Designing a minibinder against a Flavobacteriales Orf3-like protein

The target is a plasmid pRiA4b Orf3-like domain-containing protein from Flavobacteriales.

Target sequence: MEKAFKFRVLIDTAEKQDVFRDIELKNNNSFLDLHNQIQEAFGFDNSEMASFYLSNEDWERGEEIALMDMGAGKQGPSRLMEDTAIHDIVEDQKQKILYVFDFLRMWTFFVEVAEIRDAEKNEEFPKISLSYGEAPDQNSKTAEDLFGTMNAYPDDDDSEKSDFDEPFEEEL

Starting binder sequence: NLLEELIKIARQFFRFFRHKYRFYKSKAEEYEKIRKEAEEEGEPSDPFEFLEEWYQIQANYFKNKRDLFRRILRALLRLQ

Predicted starting complex, target first:
């Protein structure tokens, strides 16, 4: 029985809005197929570099699956999107993967495996099966959106004193 | 002096993580309310359940960082 995978893809909009898409692929589709479907689902023009990073439950970057080998010396990614099938990487529901597009703007997407199921006969893939929220313009990301600043928060905040008085869980 | 600069830096990190924690916690509570309302009306709650969980995971991360820098700041203040 051929397996279908539902990926829930949340784009980071620097806290401006909540936007995600569900994308469904078959087990023998590649991470290049997923990359192309993410671009289509968010209305991005697929004009920039991108990578997936295998992740843990805390969304930390792990092993890279790159769109292309950038050709810088002997170093390169261990995997390429076009050479990596979904079933080689995805083992369980709730598995987390990061997707980063546009090396200058660093659009970050949080990808979760929402469902693994048997595909129905004659079911067509790939497909976008859910759209939540309006996607941002791929060119709209600003330096403030990307970098944020620690200095944005006041130095003399009276609630700071109250936070020192609050009980907190002691480290054992 | 160096100790005063370390205190200033630790305080800035504490305030940053506290702000992030408060924001993400508030968003998680917002989606919790929306999810419960959808369930009570017999409506699909899946998008809201997902967002509630995602914001809660982020909130927990920032809470832990806030608490770490609170401890660092207290330790540095004892050295004054």
């Amino acid at each position: 029985m051929e397996k279908a995978f539902k990926f829930r893809v949340l784009i980071d909009t620097a806290e401006k809005q909540d936007v995600f898409r569900d994308i469904e692929l078959k087990n023998n589709n590649s991470f290049l197929d997923l990359h192309n479907q993410i671009q289509e689902a968010f209305g991005f023009d697929n004009s920039e570099m991108a990578s997936f990073y295998l992740s843990n439950e805390d969304w930390e970057r792990g092993e890279e699956i790159a769109l292309m080998d950038m050709g810088a010396g002997k170093q390169g990614p261990s995997r390429l999107m076009e050479d990596t099938a979904i079933h080689d990487i995805v083992e369980d529901q709730k598995q987390k993967i990061l997707y980063v597009f546009d090396f200058l703007r660093m659009w970050t997407f949080f990808v979760e495996v929402a469902e693994i199921r048997d595909a129905e006969k004659n079911e067509e893939f790939p497909k976008i099966s859910l759209s939540y929220g309006e996607a941002p313009d791929q060119n709209s990301k600003t330096a403030e959106d990307l970098f944020g600043t620690m200095n944005a928060y006041p130095d003399d905040d009276d609630s700071e004193k109250s936070d020192f008085d609050e009980p907190f869980e002691e480290e054992l | 002096n160096l100790l005063e600069e370390l205190i200033k830096i630790a305080r800035q990190f504490f305030r940053f993580f506290r702000h992030k924690y408060r924001f993400y916690k508030s968003k998680a509570e917002e989606y919790e309310k929306i999810r419960k309302e959808a369930e009570e009306e017999g409506e699909p709650s899946d998008p809201f359940e997902f967002l509630e969980e995602w914001y809660q995971i982020q909130a927990n991360y920032f809470k832990n960082k806030r608490d770490l820098f609170r401890r660092i700041l207290r330790a540095l203040l004892r050295l004054q």

Every structure and outcome described here is predicted by a model, and none comes from an experiment.

The starting binder is the first reference, and its D67, in helix 2, has no lasting contact with the target. Does D67N cost us any predicted binding?

Prediction: No cost; binding holds. N67 only grazes the target's E170. Removing a charge this far toward the margin seems to matter little, and the reference stays.

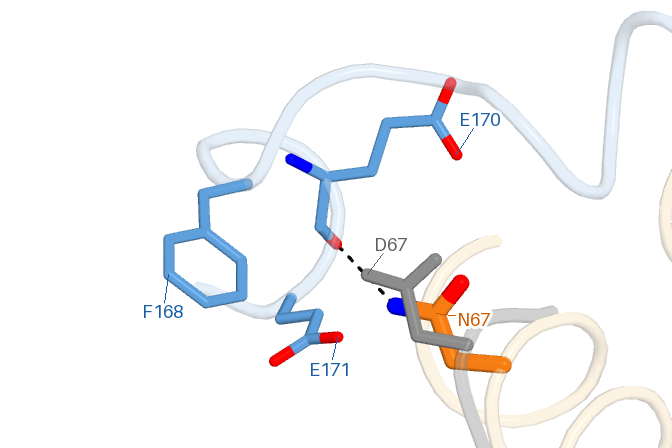
D67N near the target's F168, E170 and E171, with the old side chain in gray, the new one in orange and target residues in blue. Each close-up shows one of several predicted models, with close polar atoms joined by dashes; some don't hold up in repeat predictions, and the text doesn't count them.

R70, in the binder's helix 2, hydrogen bonds to the backbone of the target's D163 and rests against F164. How does R70G rate as a change to predicted binding?

Prediction: Neutral, most likely. G70 makes no such bond and only brushes F164, so the arginine's contacts appear dispensable. The reference is unchanged.

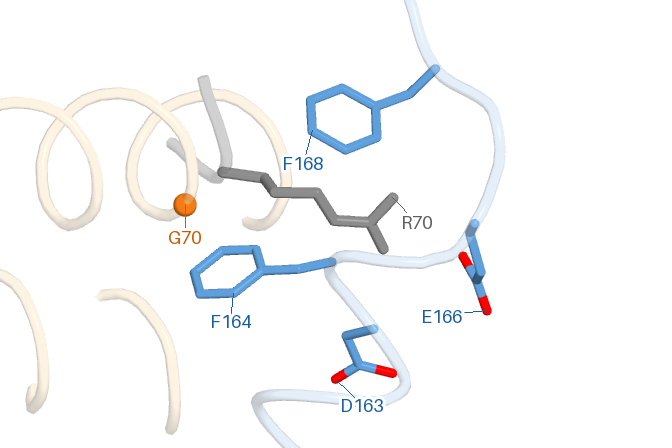
R70G beside the target's D163, F164, E166 and F168.

The binder's R22, in helix 1, lightly touches the target's D163, while F50, in helix 2, lies against the target's R8, L10 and F20. Does R22S/F50D strengthen predicted binding?

Prediction: No, binding gets much weaker, and the mutant is dropped. The model finds no reliable placement for it, so new contacts cannot be read. F50D is the likelier cause, since it puts a charge where a ring covered greasy side chains, but R22S may contribute.

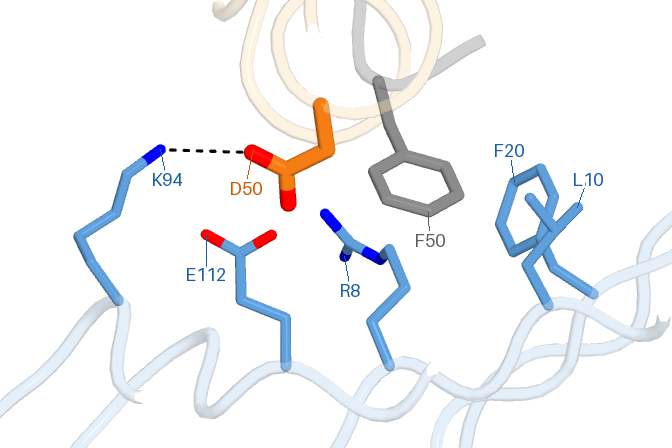
F50D with the target's R8, L10, F20, K94 and E112.

K63, in the binder's helix 2, makes no consistent contact with the target. Is K63R expected to help or hurt?

Prediction: Neither. R63 keeps the positive charge and also stays clear of the target. Elsewhere the binder's R18 picks up the target's S159, to no evident benefit, and the reference stands.

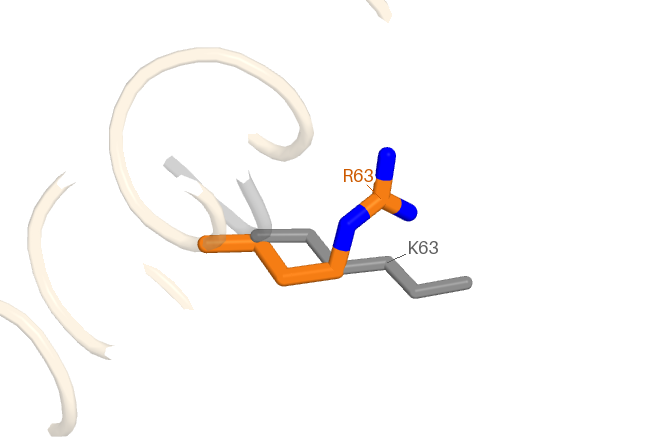
K63R, with no target residue near enough to draw.

In the binder, F16 sits against the target's M150 and Y153, K27 forms a salt bridge with the target's D18, and F50 covers R8, L10 and F20. Does F16M/K27L/F50N damage predicted binding?

Prediction: It does; binding suffers badly. No trustworthy arrangement of the complex emerges, and the mutant is discarded. The three substitutions cannot be separated, but both mutants with a small polar residue at position 50 fare very poorly, suggesting that this spot needs a hydrophobic side chain.

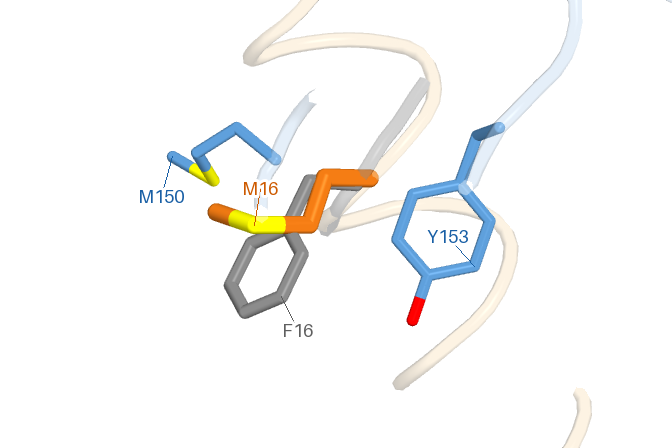
F16M near the target's M150 and Y153, with the mutant laid onto the reference's pose.

Y55, in the binder's helix 2, leans on the target's D18 and hydrogen bonds to it. Does Y55H cost us anything in predicted binding?

Prediction: No, it gains binding, and this mutant becomes the reference. H55 keeps the hydrogen bond, though not the packing. At the target's E15, the binder's H19 gains a hydrogen bond while Y24 lets go, and the binder's R70 also leaves F164. The smaller ring may satisfy D18 while letting its neighbors settle more comfortably against the target.

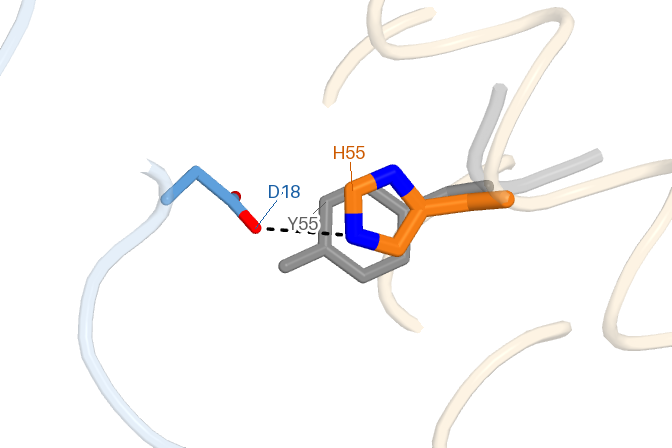
Y55H beside the target's D18.

Three acidic residues on the binder's helix 2 face charged target residues. D46 forms a salt bridge with R8, E53 forms one with K94 but lies near E112, and D67 now lies near E171. How does D46T/E53S/D67N rate for predicted binding?

Prediction: Beneficial, most likely, and all three substitutions enter the reference. T46 just grazes R8, S53 has no stable partner, and N67 brushes the target's F168. The binder's F48 gains the target's Y132 and R70 regains F164, while I57 leaves W59. Relieving repulsion from this acidic target plausibly outweighs the two lost salt bridges. No one substitution can take the credit, and D67N alone made no difference in the starting binder.

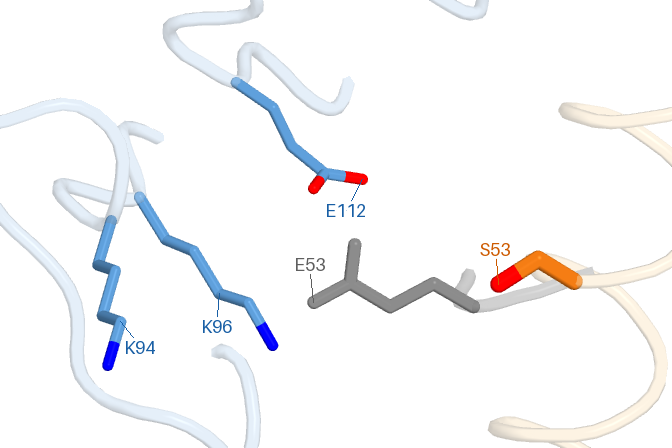
E53S with the target's K94, K96 and E112.

The binder's P47, near the start of helix 2, nestles against the target's F20 and Y132, and N67 brushes F168. Does P47L/N67D strengthen predicted binding?

Prediction: No, binding gets far weaker, so the reference is kept. The binder shifts, with L47 meeting R8 and F20 but not Y132, and D67 losing touch with the target. The binder's F48 also leaves Y132, and F50 trades F20 for E112. Since the same swap at position 67 was neutral in the other direction, P47L is the main suspect: the compact proline probably fits this aromatic patch in a way leucine cannot.

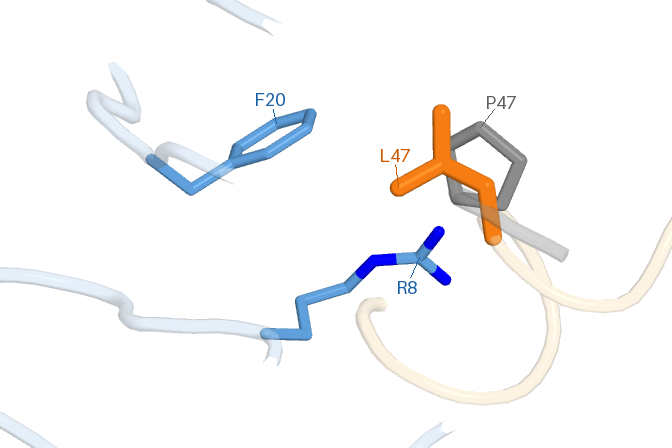
P47L at the target's R8 and F20, with the old binder laid onto the new pose.

Y31, in the binder's helix 1, hydrogen bonds to and rests on the target's D18. In helix 2, R71 forms a salt bridge with the target's E171 and R74 skims E170. Is Y31L/R71E/R74Q expected to help or hurt?

Prediction: It hurts a great deal, and none of it is kept. L31 and E71 have no steady partners, while Q74 lies on the target's F164. The binder moves, its helix 1 arginines form new salt bridges, and P47 comes off Y132. Leucine cannot hydrogen bond to D18, and the other two substitutions take positive charge away from the target's acidic tail, so either effect could be responsible.

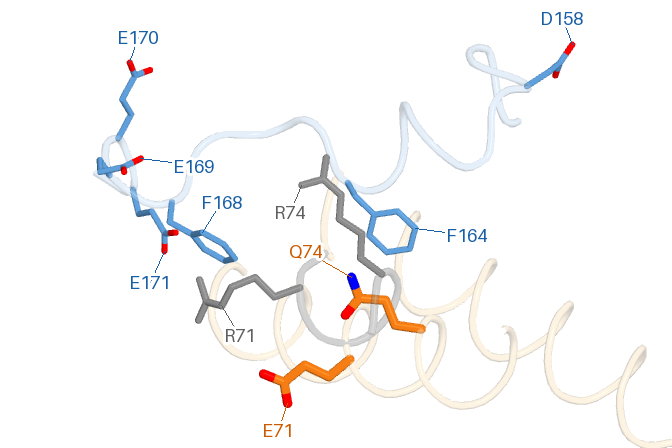
R74Q and R71E among the target's D158, F164, F168, E169, E170 and E171.

Q56, in the binder's helix 2, has no regular partner on the target. Does Q56R damage predicted binding?

Prediction: It doesn't; binding is stable. R56 finds no partner either, so extra positive charge seems to achieve little out of reach of the target. The reference remains as it is.

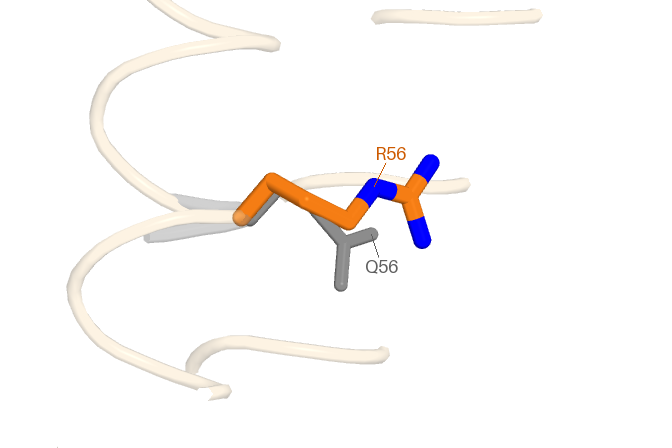
Q56R, with no target residue close enough to show.

The binder's K20 forms a salt bridge with the target's E15, F48 touches Y132, and W54 lies against L10, W59 and F110. Does K20R/F48A/W54M cost us predicted binding?

Prediction: Yes, a great deal of binding is lost, and the mutant is set aside. The model cannot place it with confidence. K20R preserves the charge, so the loss of two aromatic side chains is the more natural explanation. Methionine probably cannot cover the patch that tryptophan spans, although W54M is not tested alone.

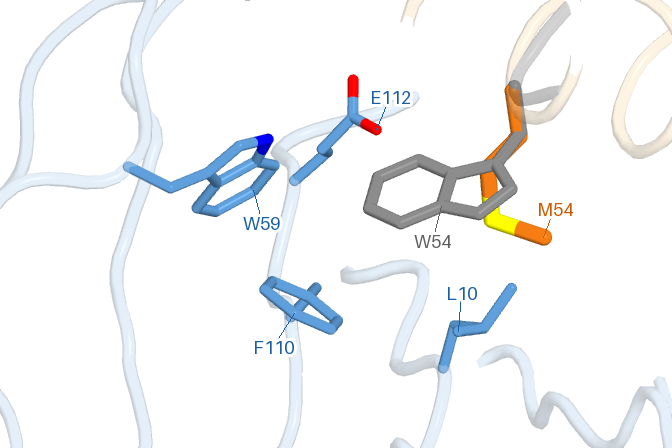
W54M near the target's L10, W59, F110 and E112, with the mutant laid onto the reference's pose.

The binder's H55 hydrogen bonds to the target's D18, and R71 pairs with the target's E171. How does H55R/R71H rate for predicted binding?

Prediction: Very harmful, most likely, and the reference stays. No dependable binding position is found. Arginine might seem a good match for D18, but it may be too long and flexible for a spot that accepts rings. Position 71 also gives up its arginine, as in an earlier poor mutant, so the blame remains shared.

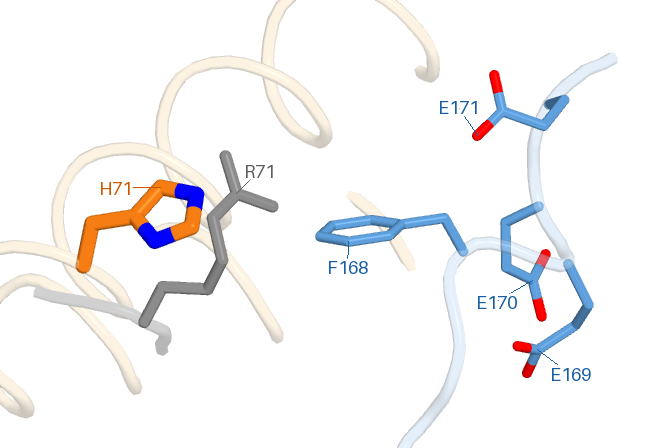
R71H beside the target's F168, E169, E170 and E171.

In the binder's helix 1, F16 rests on the target's Y153, and Y24 now has no persistent contact. Does F16M/Y24H strengthen predicted binding?

Prediction: Yes, it strengthens binding, and this mutant becomes the reference. M16 still rests on Y153, and H24 stays off the target. Elsewhere the binder's R22 hydrogen bonds to the target's S159, H55 packs against D18 and R70 against D163, while K27 loses its salt bridge to D18. The contacts of the substituted residues do not explain the gain. Methionine is evidently tolerated here, which points to K27L or F50N as the trouble in the earlier mutant containing F16M.

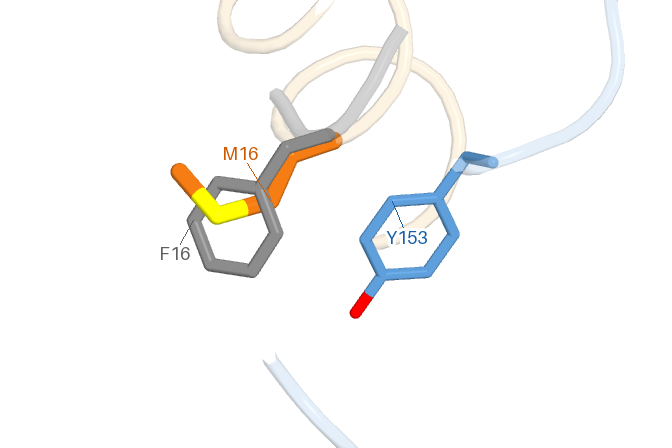
F16M against the target's Y153.

The binder's L51 sits among the target's D18, F20 and Y132, H55 bonds to and presses on D18, and L68 makes no steady contact. Is L51F/H55Y/L68Q expected to help or hurt?

Prediction: It hurts, and the reference is retained. F51 additionally reaches the target's L10 and V19, Y55 keeps hold of D18, and Q68 remains without a partner. However, the binder shifts. Its H24 and K27 engage the target's E15 and D18, but H19 loses its bond to E15, R22 its bond to S159, and Y61 its contact with D58. Two larger side chains may crowd the area around D18.

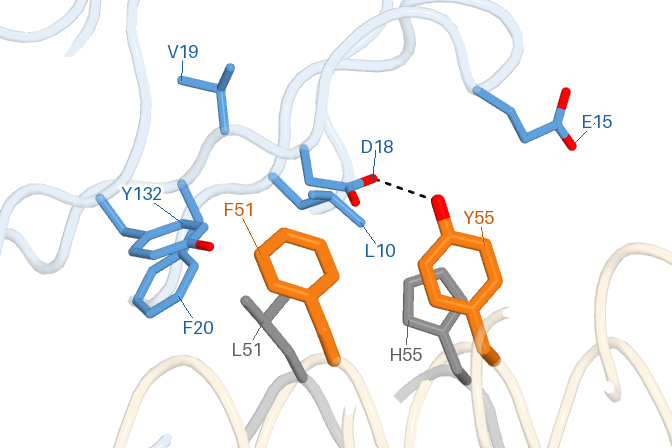
L51F and H55Y with the target's L10, E15, D18, V19, F20 and Y132.

The binder's R22 hydrogen bonds to the target's S159, and H55 bonds to and lies against the target's D18. Does R22L/H55Y damage predicted binding?

Prediction: It does; binding suffers, and the mutant is not kept. L22 loses contact with the target, while Y55 holds D18. Again the binder's H24 replaces H19 in bonding to the target's E15, K27 regains D18, and Y61 leaves D58. This recurring pattern, together with the gain from Y55H alone, suggests that tyrosine at 55 favors a poorer arrangement, though losing R22 may add to the cost.

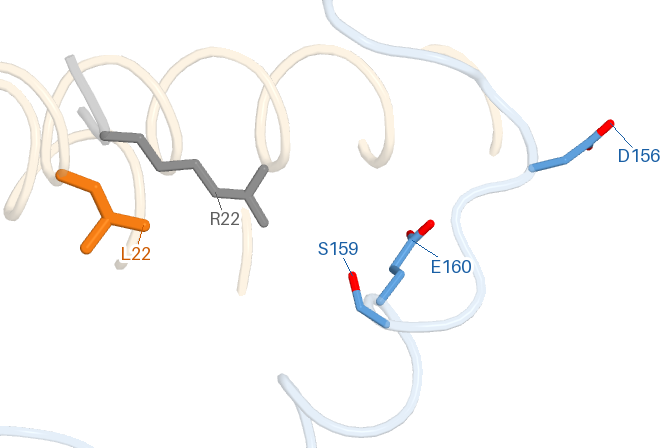
R22L near the target's D156, S159 and E160.

The best design overall is the F16M/Y24H mutant, which also carries D46T, E53S, Y55H and D67N. It is predicted to bind far better than the starting binder, and the model is confident in its interface.

Final binder sequence: NLLEELIKIARQFFRMFRHKYRFHKSKAEEYEKIRKEAEEEGEPSTPFEFLESWHQIQANYFKNKRNLFRRILRALLRLQ

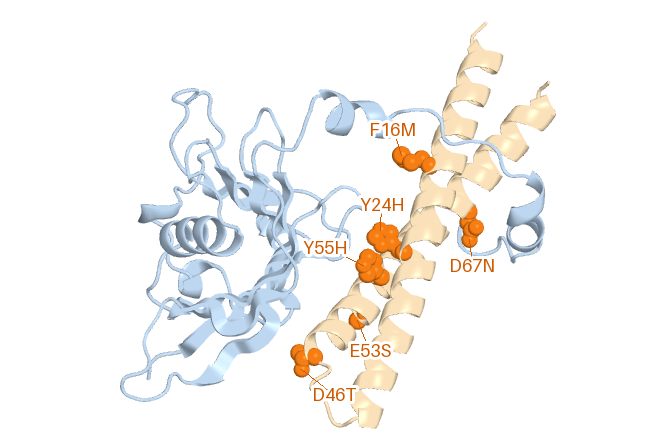
The final complex, with the target in pale blue, the binder in pale orange and the side chains that differ from the start as orange spheres.

What does this target want from a binder? The predictions favor a hydrophobic center on helix 2: a compact proline at 47, aromatics at 48, 50 and 54, and leucine at 51, together covering the target's L10, F20, W59, F110 and Y132. Beside it, they favor hydrogen-bonding rings, with Y31 and H55 on the target's D18 and H19 on E15. Along the target's acidic tail, the favored design places M16 on Y153, R15 on D155, R22 on S159, and R71 and R74 on F168 and F164. Neutral residues are favored over acids at 46, 53 and 67, taken as a group, while the substitutions tried at 56, 63 and 70 make little difference.

Much of this evidence comes from combined substitutions. With that caution, the predictions argue against polar residues at 50, smaller ones at 48 and 54, bulkier ones at 47 and 51, tyrosine or arginine at 55, and giving up Y31 or R71.